# Mutating a minibinder against ribosome-binding factor A

The target was ribosome-binding factor A from Thermosulfidibacter takaii: MMKGYKRTDRLAELIREEIADILISGSVKDLDIGFVTITRVKVSADLSFADVYFSVLDGSWDYTKQQLEMHRVEIQSYIGRDLRLKRLPKLRFFEDRSLEHVERIETLLKRIKDEEECS

The starting design was a 71-residue, three-helix minibinder: SIIEIARQLFEAILEEVETNPDVDSSEVWKLLFLILIVAYREVPPSEKQELKDLYKEYARKILRIFRRHRQ

Predicted structure:
Amino acid sequence: MMKGYKRTDRLAELIREEIADILISGSVKDLDIGFVTITRVKVSADLSFADVYFSVLDGSWDYTKQQLEMHRVEIQSYIGRDLRLKRLPKLRFFEDRSLEHVERIETLLKRIKDEEECS
Amino acid sequence: SIIEIARQLFEAILEEVETNPDVDSSEVWKLLFLILIVAYREVPPSEKQELKDLYKEYARKILRIFRRHRQ
Repeated sequence: MMKGYKRTDRLAELIREEIADILISGSVKDLDIGFVTITRVKVSADLSFADVYFSVLDGSWDYTKQQLEMHRVEIQSYIGRDLRLKRLPKLRFFEDRSLEHVERIETLLKRIKDEEECS
Repeated sequence: SIIEIARQLFEAILEEVETNPDVDSSEVWKLLFLILIVAYREVPPSEKQELKDLYKEYARKILRIFRRHRQ
């Protein structure tokens, strides 16, 4: 239900989608990072900050963070323009090294593989 | 093949996103990447780029659905 949603939670979801667009489409020129996803965005209650949690498939986590921070202003400009926001929270980037769902995915892959072979 | 299994999983997620308006986008992105991580460990080096390209294909389709809801 949307009734329990805070405005900051909705903004966090929109920011996640915008950053996903940037990473997938390459909309920010010269952003040279490996394969990266955004696992979580949290917007502070006063709208001053958006904490962006990212995971890296392969390559350097430190380099990825450095590249994101180096292009922060360009990323913020893209998001602010597309969302038509007068004031966008400042992005802060954090590593998320959690693989909390790996066992579930391995189980799902095994189930599908077994179904193909059994039939 | 691992590529074919990953494709089937990505396709199942795409179907869920297309048919269920209540799906949580943060969980979708997390699940797509977890599938990618697991599959990436299993494929030989020669197939790693193909797997990345496959992930991007489905990620773009899913992103278009989520962005369409904003219009």

Binder helix 2 lay across a hydrophobic patch around target Phe35 and Leu57 and reached the target helix bearing Leu99, Ile105 and Leu109. Binder helix 3 ran past target Ile24 toward acidic Glu18 and Asp21. All structures and binding effects here were computed rather than measured, and may be mistaken.

## 1. Glutamate 42 to methionine

Changing glutamate 42 to methionine in helix 2 was predicted to be harmless. The glutamate had no steady partner, whereas methionine met target Leu109, and the binder's N-terminal end gained contacts. These brought no clear advantage, so the starting design remained the baseline.

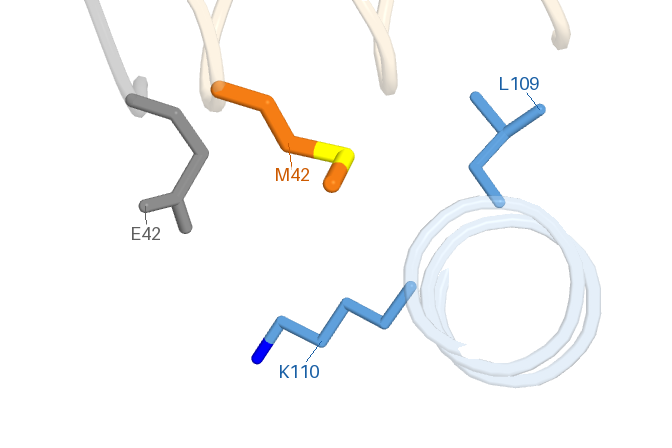
Glutamate 42 to methionine near target Leu109 and Lys110, with the old side chain gray, the new one orange and target residues blue. Each close-up shows one of several predicted models, with close polar atoms joined by dashes; some don't hold up in repeat predictions, and the text doesn't count them.

## 2. Positions 30, 31, 36 and 55

Predicted binding was weaker with lysine 30 to arginine, leucine 31 to tyrosine, leucine 36 to phenylalanine and tyrosine 55 to methionine. Binder Leu36 and Tyr55 had both rested on target Phe35, while the other two only grazed the target. The mutant could not be placed reliably, leaving the cause unresolved.

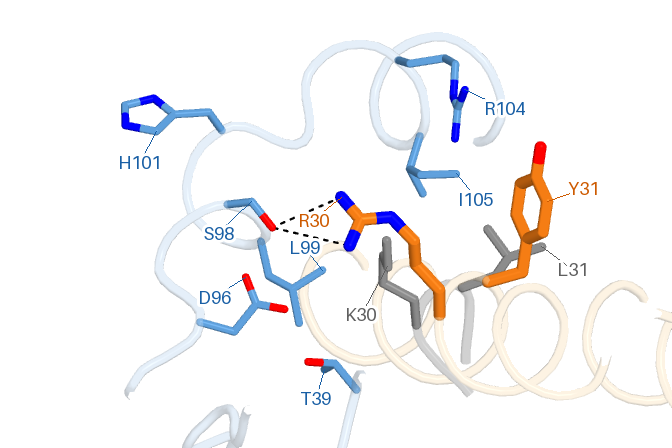
Lysine 30 to arginine and leucine 31 to tyrosine, near target Thr39, Leu99 and Ile105.

## 3. Positions 25, 33, 40 and 67

Together, serine 25 to glutamate, phenylalanine 33 to leucine, tyrosine 40 to phenylalanine and arginine 67 to tyrosine were predicted to be very damaging. Binder Phe33 had filled the hydrophobic patch, Tyr40 had hydrogen-bonded to target Asp58, and Arg67 had paired with target Glu18, Asp21 and Asp82. With no trustworthy model of the mutant complex, any of the mutations could have been responsible.

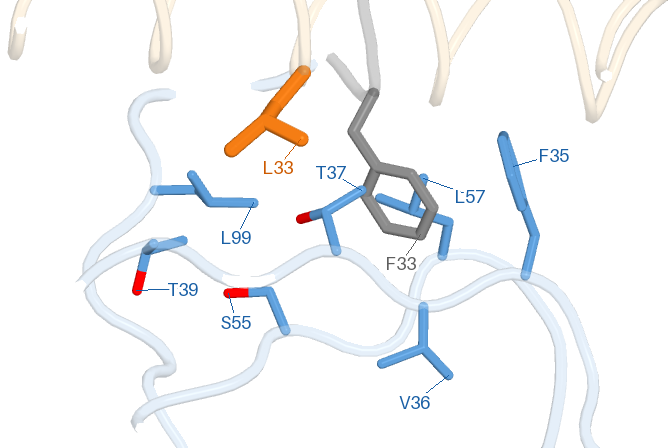
Phenylalanine 33 to leucine, near target Phe35, Thr37 and Leu57.

## 4. Leucine 9 to tyrosine

In helix 1, leucine 9 to tyrosine was predicted to be tolerated, but was not kept. Packing against target Leu109 gave way to glancing contact with Leu108 and Arg111, suggesting that the original contact contributed little.

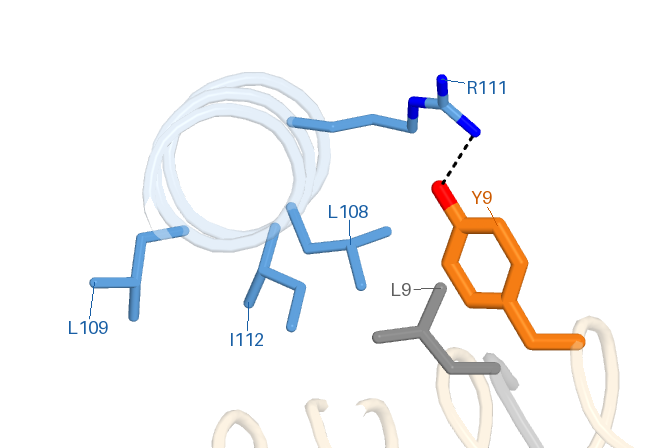
Leucine 9 to tyrosine, beside target Leu108, Leu109 and Arg111.

## 5. Arginine 60 to leucine

Arginine 60 to leucine in helix 3 left predicted binding about level, and the baseline stood. Both side chains lay against target Ile24, so a hydrocarbon surface probably sufficed there. Binder Lys56 lost contact with target Phe35 at no evident cost.

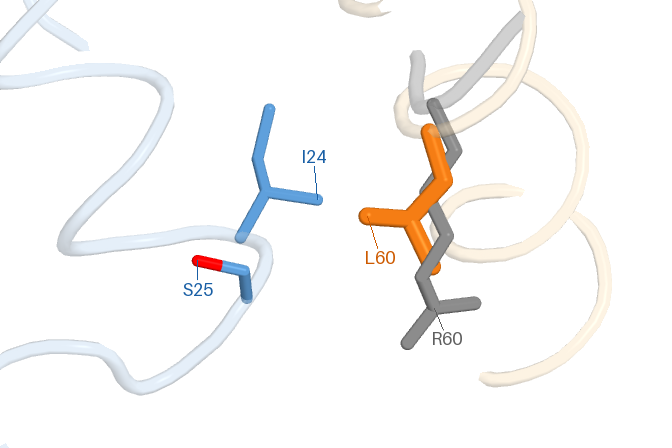
Arginine 60 to leucine, beside target Ile24 and Ser25.

## 6. Positions 5, 15, 19 and 40

The combination of isoleucine 5 to glutamate, glutamate 15 to asparagine, threonine 19 to serine and tyrosine 40 to histidine was predicted to be harmless and was not retained. The three helix 1 positions had lacked steady target contacts. Histidine still touched target Leu57 but lost the hydrogen bond to Asp58, which therefore seemed dispensable.

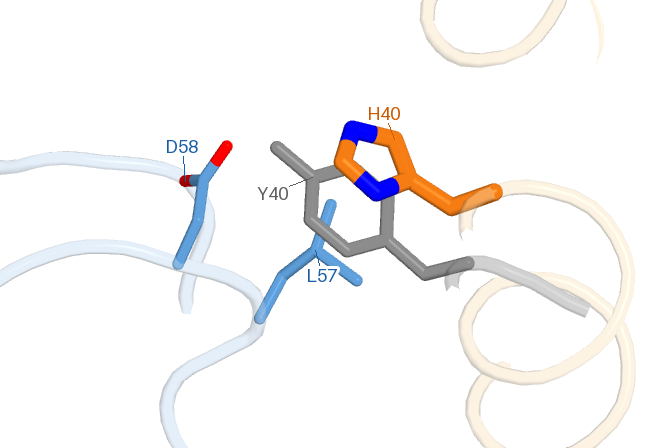
Tyrosine 40 to histidine, beside target Leu57 and Asp58.

## 7. Arginine 70 to tyrosine

Near the end of helix 3, arginine 70 to tyrosine was predicted to be neutral. Salt bridges to target Glu18 and Asp82 were exchanged for a hydrogen bond to Glu13 and wider packing, while binder helix 2 gained hydrogen bonds. Gains and losses may have cancelled, and the baseline was unchanged.

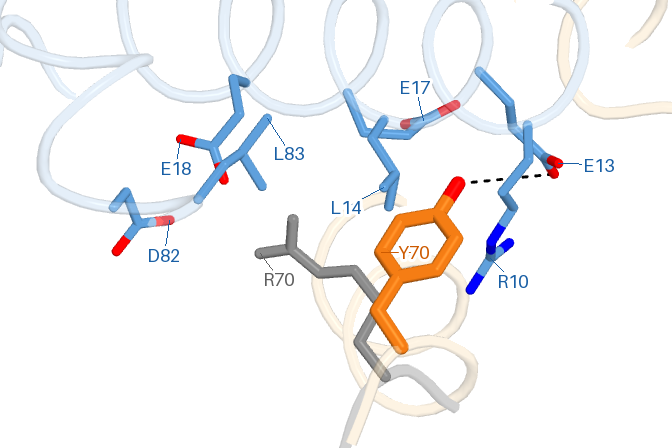
Arginine 70 to tyrosine, among target Glu13, Leu14, Glu17, Glu18 and Asp82.

## 8. Positions 30, 31, 63 and 66

Mutating lysine 30, leucine 31 and leucine 63 to phenylalanine, along with phenylalanine 66 to glycine, was predicted to be harmful. The new rings at 30 and 63 reached target Leu99 and Glu17, respectively, but binder Phe33 lost target Val36 and Val56. That looser seating, or glycine destabilizing helix 3, could explain the result.

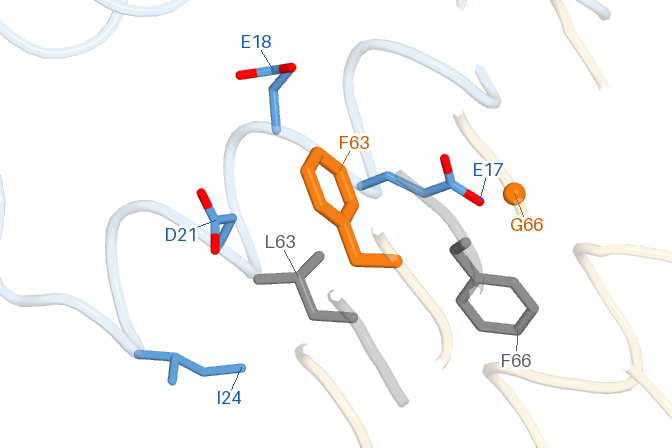
Leucine 63 to phenylalanine and phenylalanine 66 to glycine, near target Glu17 and Asp21.

## 9. Tryptophan 29 to aspartate

Predicted binding was stronger with tryptophan 29 to aspartate, which became the baseline. The tryptophan, on helix 2, had leaned on target Ile24. Aspartate instead formed a salt bridge with target Arg16, and binder Ser25 gained hydrogen bonds to Arg16 and Glu17. A small complementary charge apparently suited this polar edge better than a bulky ring.

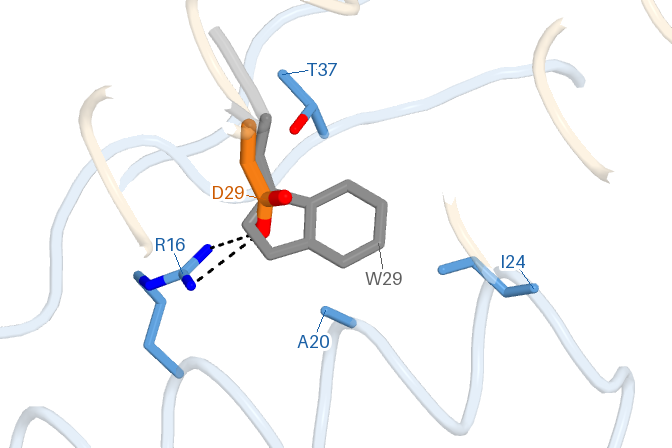
Tryptophan 29 to aspartate, near target Arg16 and Ile24.

## 10. Lysine 56 to isoleucine

Lysine 56 to isoleucine in helix 3 was predicted to be tolerated, without displacing the baseline. Lysine had spanned target Ile24 and Phe35, whereas isoleucine touched only Phe35. Contacts elsewhere came and went, perhaps in rough balance.

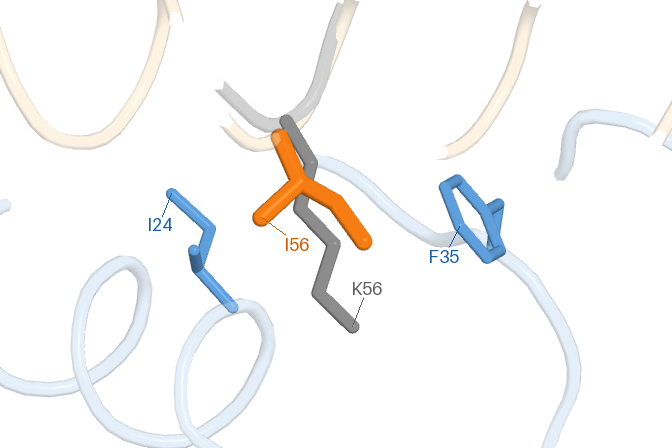
Lysine 56 to isoleucine, beside target Ile24 and Phe35.

## 11. Aspartate 29 to proline

Aspartate 29 to proline weakened predicted binding. The salt bridge to target Arg16 disappeared, as did the hydrogen bond from binder Ser25 to target Glu17. Proline carries no charge and may also have strained the helix.

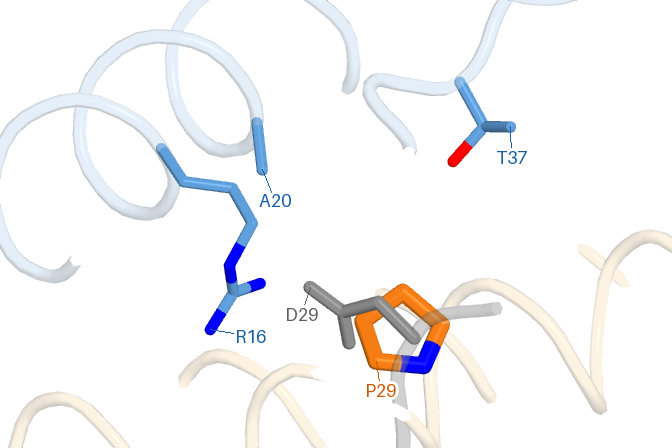
Aspartate 29 to proline, near target Arg16, Ala20 and Thr37.

## 12. Aspartate 29 to glutamate

Changing aspartate 29 to glutamate was predicted to be harmful. Despite keeping the charge, glutamate only brushed target Arg16, and binder Ser25 lost its backbone hydrogen bond to that arginine. The extra methylene probably misplaced the carboxylate, and aspartate stayed.

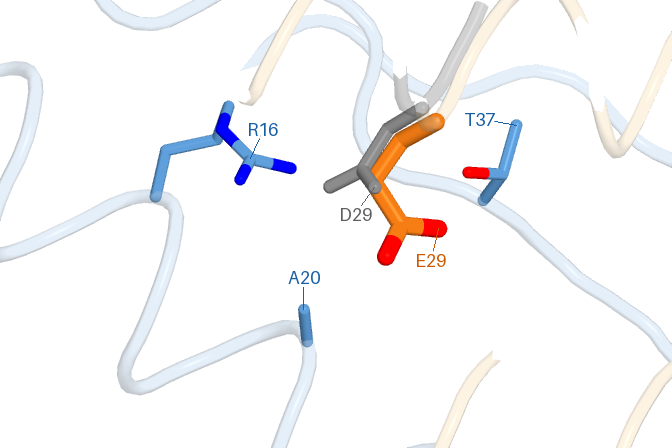
Aspartate 29 to glutamate, near target Arg16, Ala20 and Thr37.

## 13. Serine 26 to alanine

Serine 26 to alanine, early in helix 2, was predicted to be helpful and joined the baseline. Both residues sat against target Arg16, and the only new contact was between binder Arg70 and target Glu13. The contacts explained little, though alanine's greater helix propensity may have mattered.

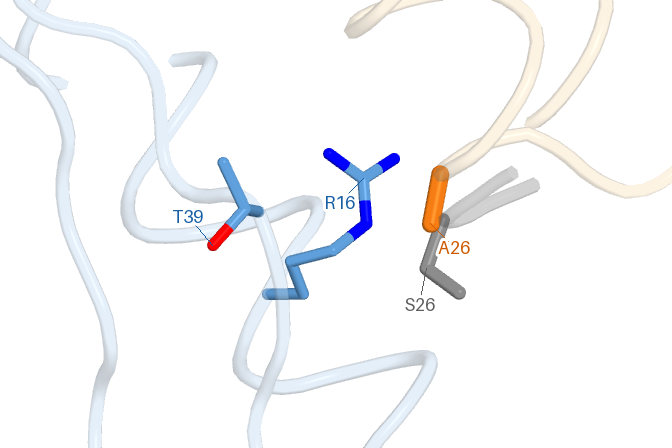
Serine 26 to alanine, near target Arg16 and Thr39.

## 14. Positions 33, 52, 56 and 70

Predicted binding was far weaker after phenylalanine 33 to methionine, lysine 52 to arginine, lysine 56 to methionine and arginine 70 to tyrosine. Binder Met33 missed target Phe35, Ser55 and Val56, which the ring had reached. Position 52 lost its salt bridge to target Asp58, and position 70 those to Glu13 and Glu17. As in mutant 3, losing Phe33 was a plausible cause, but it was not isolated.

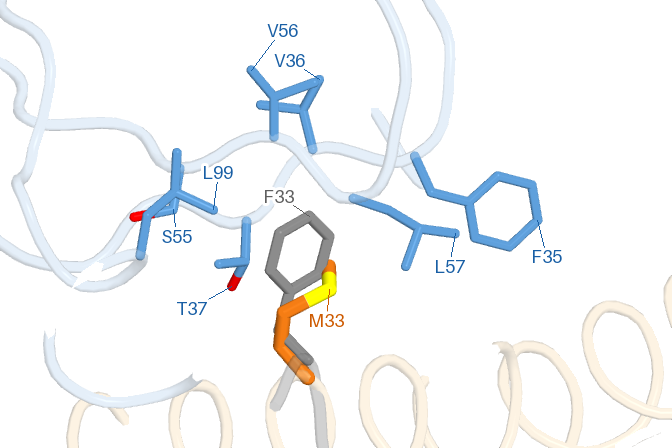
Phenylalanine 33 to methionine, among target Phe35, Val36, Thr37 and Leu57.

## 15. Leucine 34 to isoleucine

Leucine 34 to isoleucine in helix 2 made little difference to predicted binding and was not carried forward. Isoleucine held target Ile105 but no longer reached Leu99, suggesting some latitude in hydrophobic shape here.

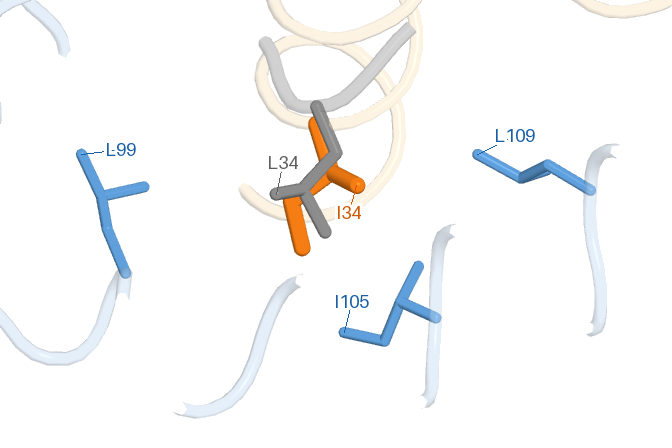
Leucine 34 to isoleucine, near target Leu99, Ile105 and Leu109.

## 16. Positions 34, 42, 60 and 66

Combining leucine 34 to methionine, glutamate 42 to methionine, arginine 60 to leucine and phenylalanine 66 to lysine was predicted to be advantageous, and all four were kept. Binder Met34 added target Val102 to Leu99 and Ile105, Met42 met Leu109 and Lys110, and Leu60 covered Ile24 and Ser25. Binder Lys66 came close to target Arg16, a potentially repulsive pairing.

Broader packing along the target helix may have outweighed that and the salt bridges lost to target Asp82 and Glu13. The mutations at 42 and 60 had each been neutral on an earlier baseline, but no single change could be credited here.

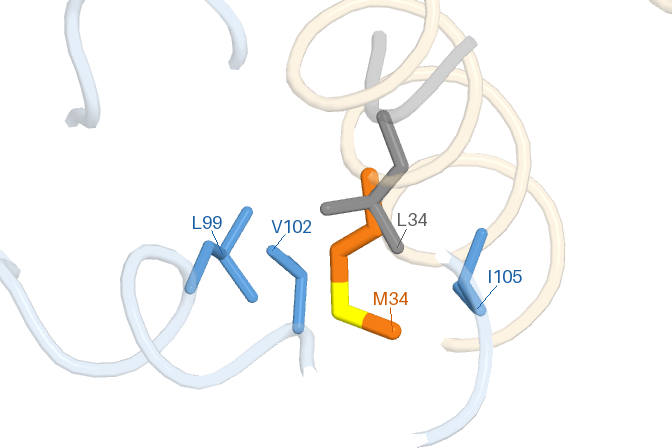
Leucine 34 to methionine, near target Leu99, Val102 and Ile105.

## The final design

Mutant 16, which also carried Ala26 and Asp29, was the best overall, with predicted binding far stronger than at the start: SIIEIARQLFEAILEEVETNPDVDSAEVDKLLFMILIVAYRMVPPSEKQELKDLYKEYALKILRIKRRHRQ

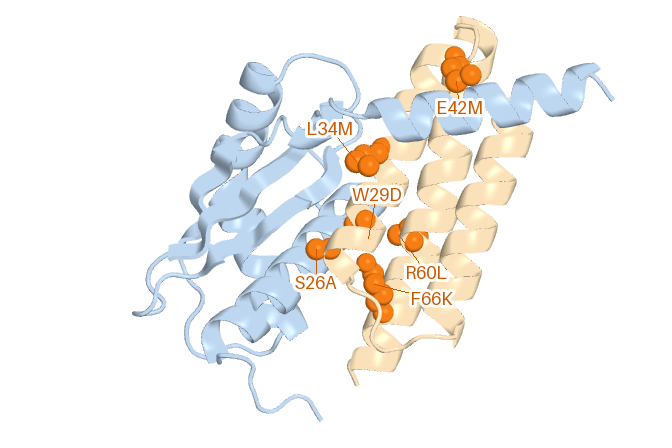
The final complex, with the target pale blue, the binder pale orange and side chains that differ from the start as orange spheres.

The predictions favored a hydrophobic center with binder Phe33 seated among target Phe35, Val36, Thr37 and Leu57, flanked by binder Leu36, Lys52 and Tyr55. Nonpolar side chains at binder 34, 38 and 42 covered the target from Leu99 to Lys110. At the polar edge, they favored aspartate at 29 and alanine at 26 against target Arg16, with binder Arg67 retained opposite Glu18 and Asp21. Binder positions 9, 40, 56 and 60 were more forgiving.

They argued against tryptophan, proline or even glutamate at 29. Less certainly, because other mutations came with them, they also disfavored glycine within helix 3 and replacing the ring at 33.